The target was the McjB C-terminal domain-containing protein of Nostocales, named for a protein that processes microcin J25. The sequence used may be a single domain of it.

Target sequence: MNNNNIDYLITILQQRAELFTKTNKNPDFLYKSVDSLVLAYGQPFTKQIKSPFKGEPKSCFKNCYQALYDFSKLNYCEGFAISNLGIPIIHAWLVNDNLEVIDPTWTGDRFQNCAYFGIVFTEDFVLEMTEKTEKYGILESDYLMDYQLQRQGFPPHALRTFNR

Its site was approached with a helical minibinder of 72 residues.

Starting binder: NKKKKKDFKIFLVLLFRFIYFLNTIFLFFHGSPDAEHFAFKILYEMHDELFEVEDDEDDEDIDEVFKALREQ

In silico complex, binder last:
Amino acid sequence: MNNNNIDYLITILQQRAELFTKTNKNPDFLYKSVDSLVLAYGQPFTKQIKSPFKGEPKSCFKNCYQALYDFSKLNYCEGFAISNLGIPIIHAWLVNDNLEVIDPTWTGDRFQNCAYFGIVFTEDFVLEMTEKTEKYGILESDYLMDYQLQRQGFPPHALRTFNR
Amino acid sequence: NKKKKKDFKIFLVLLFRFIYFLNTIFLFFHGSPDAEHFAFKILYEMHDELFEVEDDEDDEDIDEVFKALREQ
């Protein structure tokens, strides 16, 4: 299978990032949009497997956060995902060490061809940011930190690396 | 009934796409970090709402909606 959905998602993110560069002129923002921030630190995911559990709807950030307590081999991701509705949605999911997506929120056969583009975070950073903001969702809660992540980017300890 | 439920789902999908279109236009002219945050929050909540209230019937009704919209 080619990755037309992932290519489409990336194209939309790039177009929106360019748009926001024209509309957000604040020099204190290194990243003028969440799209720019995610493009800078994120990666595409081309493999998905069935989730071993189903979380509550509308609760993707909480579902993935809580899974870290139950599944030590899963890693927390945030970014943009696109379902068959064709619209990029800010979203959270999990990945295993093979970078296979596990999405406990968008379950079922209709979600087997979603595209995901996002950032893999260390567990320590997920816990740190959740404690700091008292909200589930790192990108979604940046506004509570006066957009610190958009202003400055992520520290190196935030980012999970593989094969190293 | 089943037909009214399907028509309502089609309406919700069209409304969701329309709101996405309006949000895109609004952000093009009035974008700010607060505006982007609010727009994305609305969209992710609406997306999950479209799929939250599924009875024990299968996902075919929503797939039929996607097929119909794609053929427009």

The site combined a helical surface bearing R16, L19 and F20, a loop and strand running from S83 to I90, the basic residues K58 and R110, and a region around E140, Y143 and Y147. Every structure described here, and every verdict on whether binding rose, fell or held, came from computation rather than measurement. Each step mutated the best design so far and was compared with it.

The first step changed F to D at position 16 and L to F at position 27, and computed binding went down. In the binder's first helix, F16 had rested on target L85 and I87, and L27 on target F20. The mutant could not be placed reliably on the target. A carboxylate against hydrophobic residues and a crowded ring at 27 were both plausible causes, and the pair was discarded.

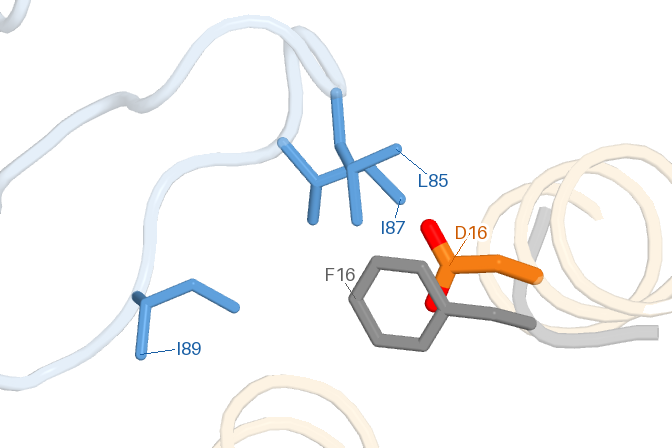
F to D at binder position 16, near target L85, I87 and I89, with the old side chain in gray, the new one in orange and target residues in blue. Only one of the repeated predictions is pictured each time, with dashes for its possible hydrogen bonds; the text follows the consensus of the predictions, so the two can differ.

Changing E to W at position 36 was predicted to be severely damaging. This glutamate in the second helix had lain against target F20, S33 and V34 and hydrogen-bonded to the V34 backbone, despite the like charge of target D35 nearby. With tryptophan, no dependable binding arrangement emerged. The indole was probably too large or unable to replace the polar contact, so E36 stayed.

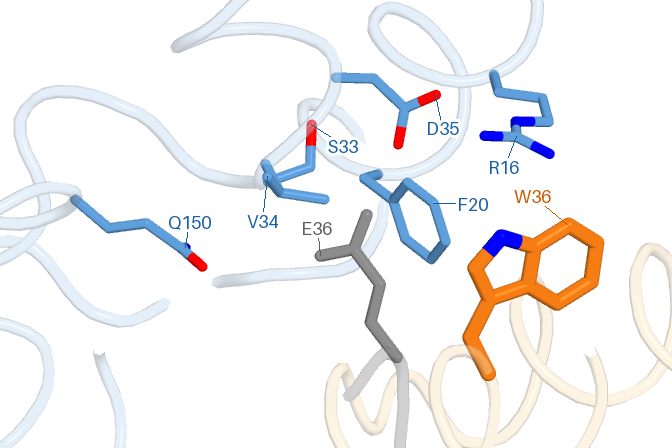
E to W at binder position 36, among target R16, F20, S33, V34 and D35.

The mutation of Y to F at position 44 was predicted to be harmless, though without benefit. The tyrosine had touched target F61, and phenylalanine reached C60 and I89 as well. Meanwhile, binder H47 left target F111, and binder D48 lost its hydrogen bonds to the target's K58 backbone and W106. Gains and losses may have cancelled, and the mutation was not adopted.

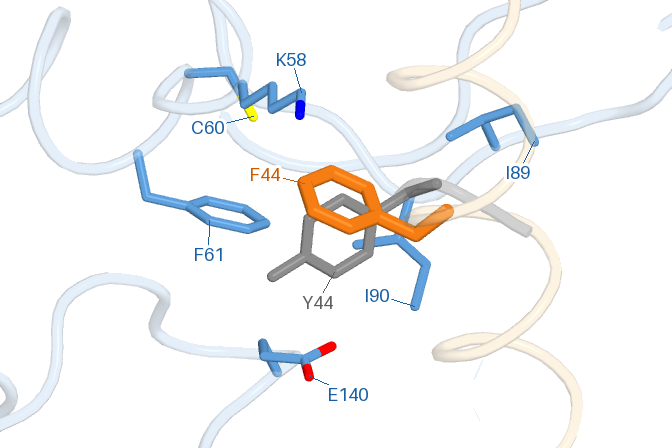
Y to F at binder position 44, near target C60, F61 and I89.

With F to Q at position 51, computed binding went up. The phenylalanine had made only packing contacts, with target L85, R110 and F111. Glutamine still lay against L85 and F111 while forming hydrogen bonds to S83, N84 and R110. An amide both donates and accepts such bonds, which probably suited this partly polar surface. Binder R17 and L50 also settled against target I87 and L85, respectively. D48 again lost its hydrogen bonds, suggesting that they were dispensable. Q51 was carried forward.

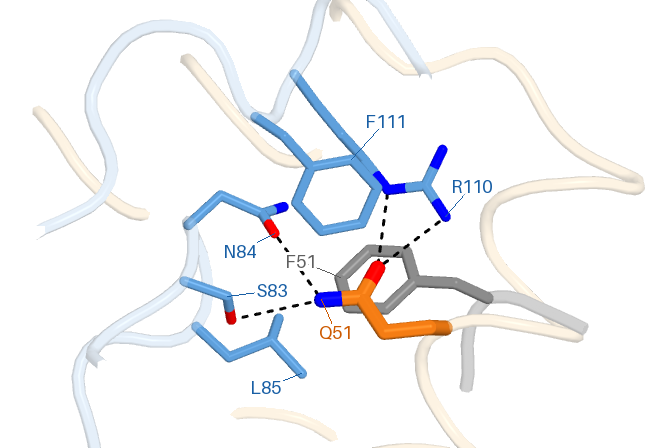
F to Q at binder position 51, beside target S83, N84, L85, R110 and F111.

The next step combined P to L at position 33 with R to K at position 70, and was predicted to destabilize the complex greatly. Leucine preserved the proline's contacts with target F29 and Y147, including a backbone hydrogen bond. In the third helix, however, lysine found no lasting replacement for the arginine's hydrogen bond to target N5. Binder D34 also stopped packing against target Y147, and E36 against target V34. Neither mutation could be blamed alone, and both were dropped.

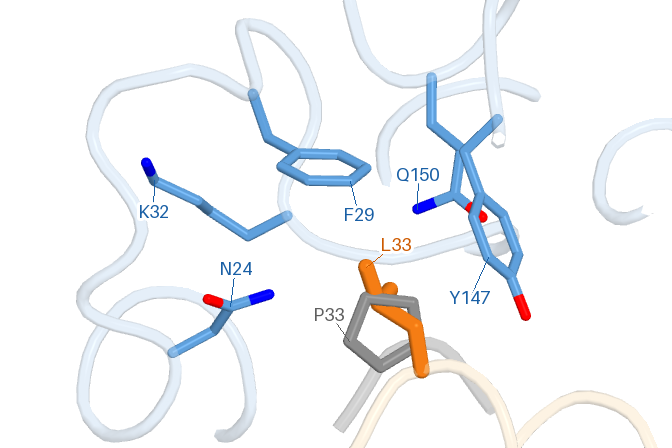
P to L at binder position 33, near target F29 and Y147.

On its own, P to F at position 33 was inferior by the score. The ring retained the proline's partners and added target N24, K32 and Q150, but binder D34 again lost its packing on Y147, and E36 drew away from target F20. Since both replacements disturbed the same neighbors, proline's rigid ring may have set the start of the second helix in a useful position. P33 remained.

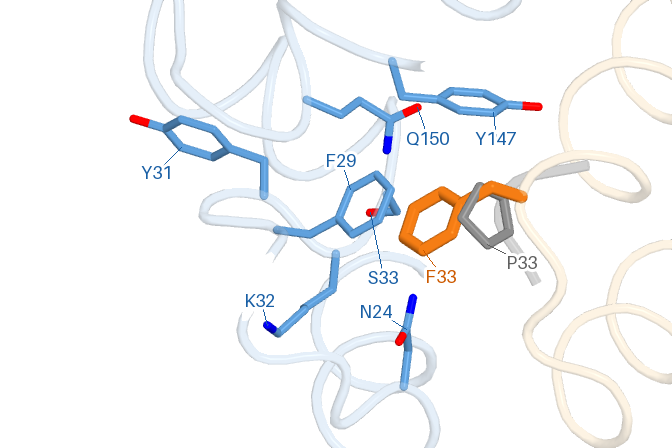
P to F at binder position 33, near target N24, F29, K32, Y147 and Q150.

Replacing L with V at position 27 was predicted to be helpful. Both residues sat against target F20, but with valine present, binder T24 also reached F20 and binder F40 reached target V34. The shorter side chain may have let the helices seat more closely, a reading consistent with the earlier loss when phenylalanine occupied this position. V27 joined the best design so far.

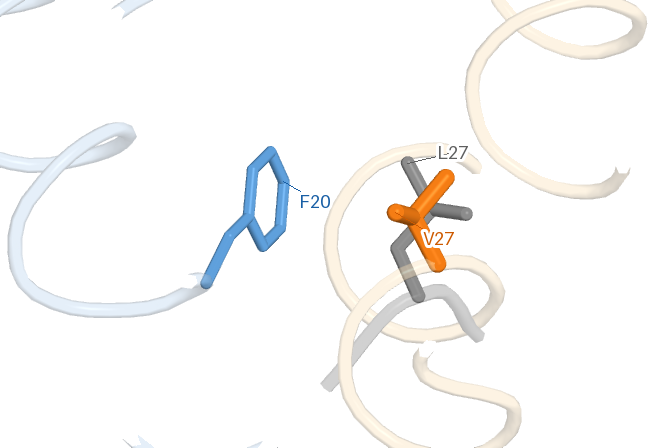
L to V at binder position 27, against target F20.

A change from E to Q at position 54 left computed binding essentially level. The glutamate had no persistent target contact at this stage, whereas glutamine hydrogen-bonded to target N84 and R110. Such bonds at an exposed edge may merely have replaced bonds to water. The glutamate was retained.

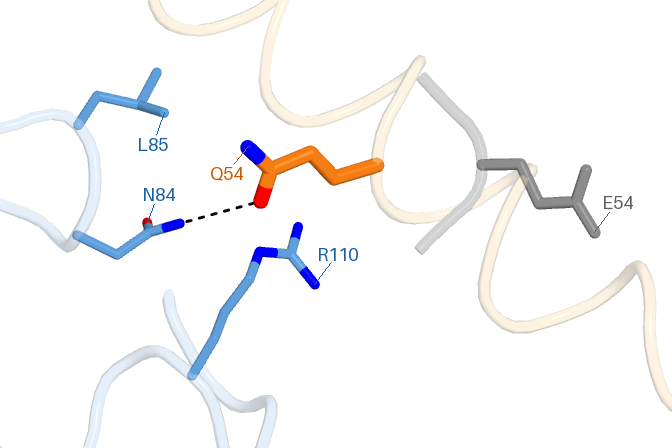
E to Q at binder position 54, near target N84 and R110.

Pairing L to K at position 43 with Q to D at position 51 sent computed binding sharply down. L43 had only grazed target I89, while Q51 had bonded to target S83, N84 and R110. The model no longer gave a trustworthy complex. Lysine may have brought a charge into hydrophobic surroundings, and aspartate, shorter than glutamine and lacking a side-chain donor, may have broken the polar network. Their effects were not separated, and neither was kept.

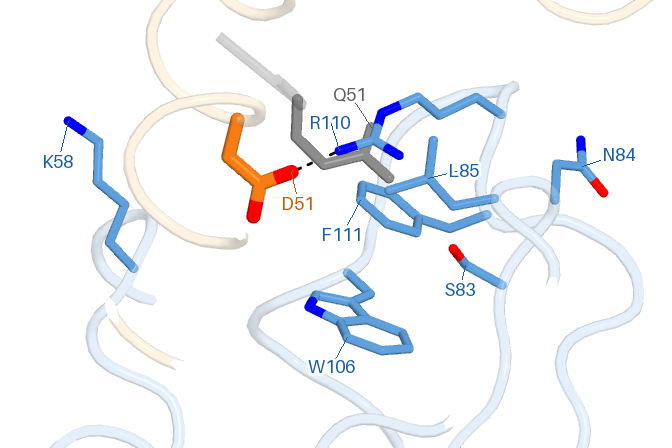
Q to D at binder position 51, near target S83, N84, L85, R110 and F111.

Together, T to I at position 24 and L to I at position 43 were predicted to stabilize the complex. Isoleucine 24 gave up the threonine's hydrogen bond to target R16 but stayed against target F20, and binder Y20 now bonded to R16 instead. Isoleucine 43 lightly brushed target I87 and P88 in addition to I89. A better hydrophobic fit at either position could have accounted for the gain, and both were carried forward.

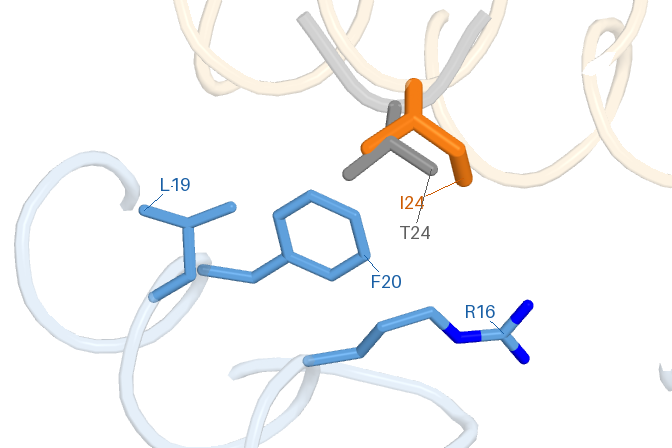
T to I at binder position 24, near target R16, L19 and F20.

The combination of R to N at position 17 and D to I at position 34 was predicted to be harmful. R17 had stretched across target I87 to bond with the backbone of L85, whereas the shorter asparagine scarcely reached I87. Isoleucine 34 kept a backbone bond to target Y147 and met Y143, but lost the aspartate's other hydrogen bond and its packing with Y147. Either loss might have mattered, and the original residues stayed.

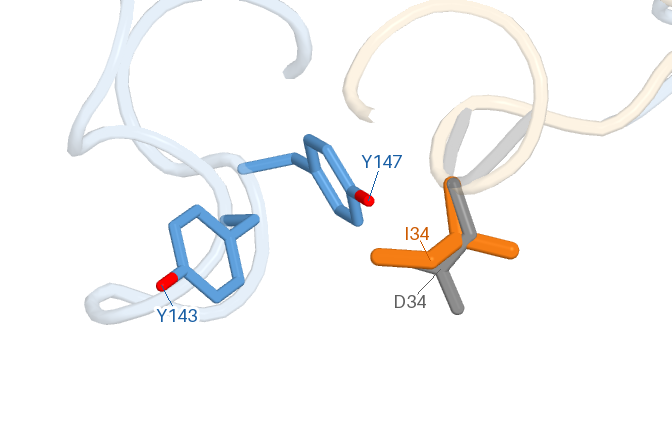
D to I at binder position 34, beside target Y143 and Y147.

Mutating F to N at position 40 and Y to S at position 44 was predicted to be advantageous. F40 had pressed against target R16, D35 and F80, while asparagine hydrogen-bonded to R16 and touched I90. Y44 had contacted target F61 and bonded to E140, whereas serine made only glancing contact with I89 and I90. Elsewhere, binder E36 gained a salt bridge to target R16, binder I24 packed against that arginine, and binder Y20 against target P88. Removing the rings apparently allowed better pairing around R16, although the share of each mutation was unknown. Both entered the best design so far.

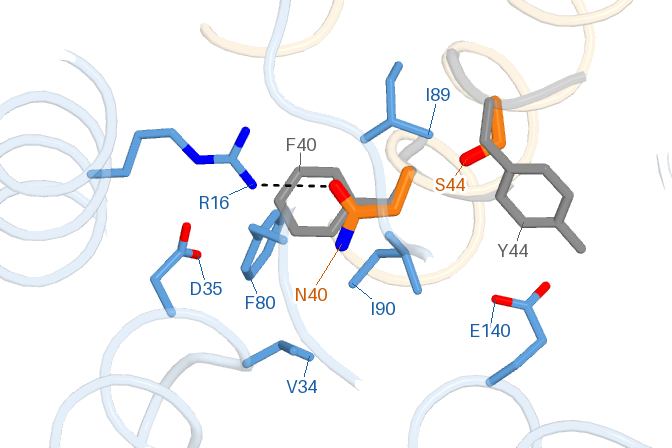
F to N at binder position 40 and Y to S at position 44, near target R16, D35, F80, I89, I90 and E140.

A step with D to E at position 34 and E to Q at position 54 was predicted to be tolerated, with no gain. The longer acid at 34 stayed against target Y147 but lost its hydrogen bonds, as did binder P33. E54 had by now formed a salt bridge with target R110, which glutamine surrendered while keeping the bond to N84. The contacts did not explain why these losses cost so little. The pair was set aside.

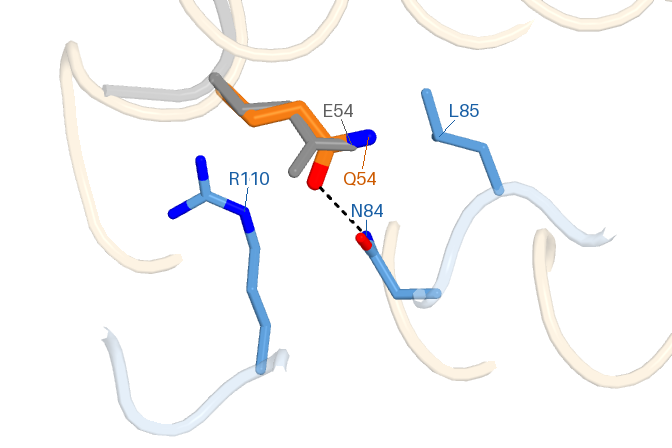
E to Q at binder position 54, beside target N84, L85 and R110.

When H to F at position 47 accompanied E to Q at position 54, computed binding hardly moved. Phenylalanine kept the histidine's packing against target S83, L85, I89 and W106 and added F111, but could not hydrogen-bond to S83. Binder Q51 lost its bonds to S83 and N84, and Q54 only skimmed R110. Extra hydrophobic contact may have offset the weakened polar network. Neither mutation was retained.

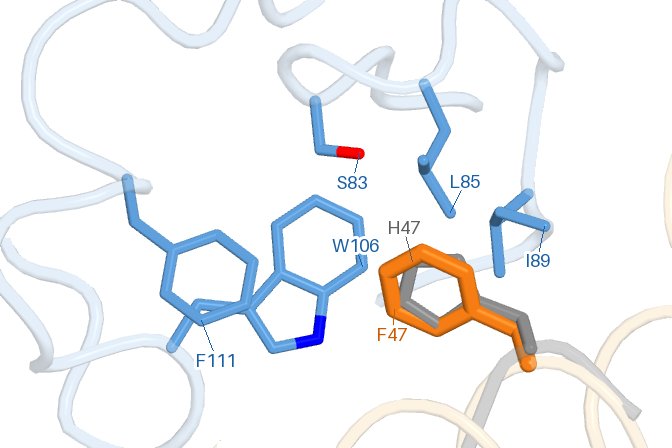
H to F at binder position 47, among target S83, L85, I89, W106 and F111.

Changing F to V at position 28 and D to L at position 59 was predicted to be harmless but no improvement. Valine stayed on target L19 and exchanged the phenylalanine's contacts with T23, including a backbone hydrogen bond, for contact with F20. Leucine lost the aspartate's faint contact with target R110, which paired with binder D58 instead. These exchanges seemed roughly equivalent and were not carried forward.

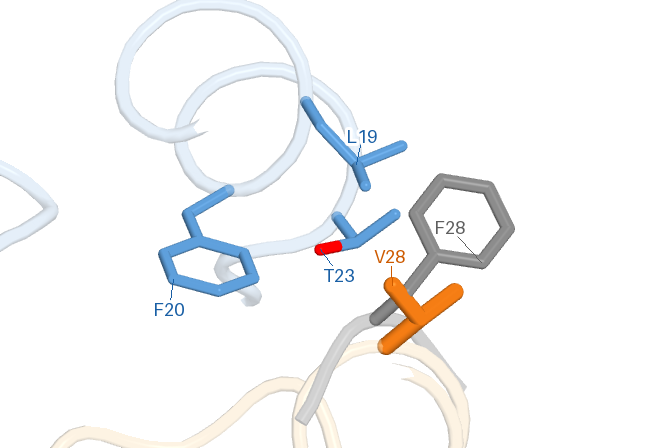
F to V at binder position 28, near target L19, F20 and T23.

The mutation of I to F at position 10 was neither superior nor inferior by the score. Neither side chain made sustained contact with the target, which probably explained the indifference, although a salt bridge appeared between binder D58 and target R110. I10 was kept.

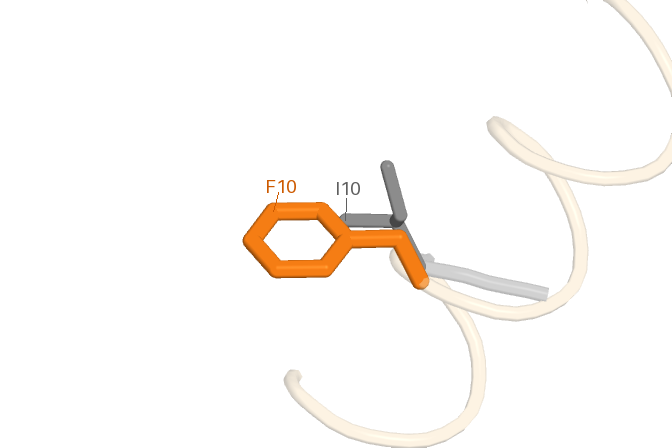
I to F at binder position 10, with no target residue close enough to be drawn.

The best design overall therefore carried I24, V27, N40, I43, S44 and Q51. Its predicted binding was far better than that of the starting design, and its interface was modelled with confidence.

Final binder: NKKKKKDFKIFLVLLFRFIYFLNIIFVFFHGSPDAEHFANKIISEMHDELQEVEDDEDDEDIDEVFKALREQ

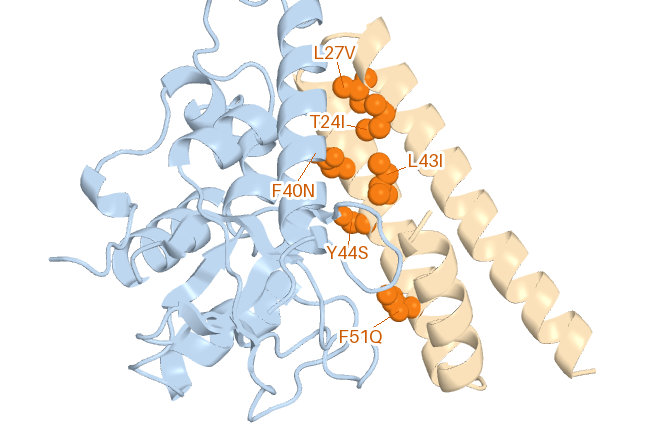
The whole final complex, with the target in pale blue, the binder in pale orange and side chains that differ from the start as orange spheres.

For this target, the predictions favored hydrophobic contact along the binder's first helix, with F16 on target L85 and I87 and the branched I24 and V27 on target F20. Around target R16 they favored polar partners, namely binder Y20, E36 and N40, in a design with small S44 and nonpolar I43 nearby. They preferred proline at 33 beside target F29 and Y147, and a neutral amide at 51 to engage target S83, N84 and R110. Binder R17, D34 and R70 seemed worth keeping, though the evidence came from paired mutations, while positions 10, 28, 47, 54 and 59 accepted the alternatives tried. The clearest things to avoid were large aromatic residues at 33 and 36. Less certainly, the predictions also argued against a ring at 27 and against new charges at 16, 43 or 51.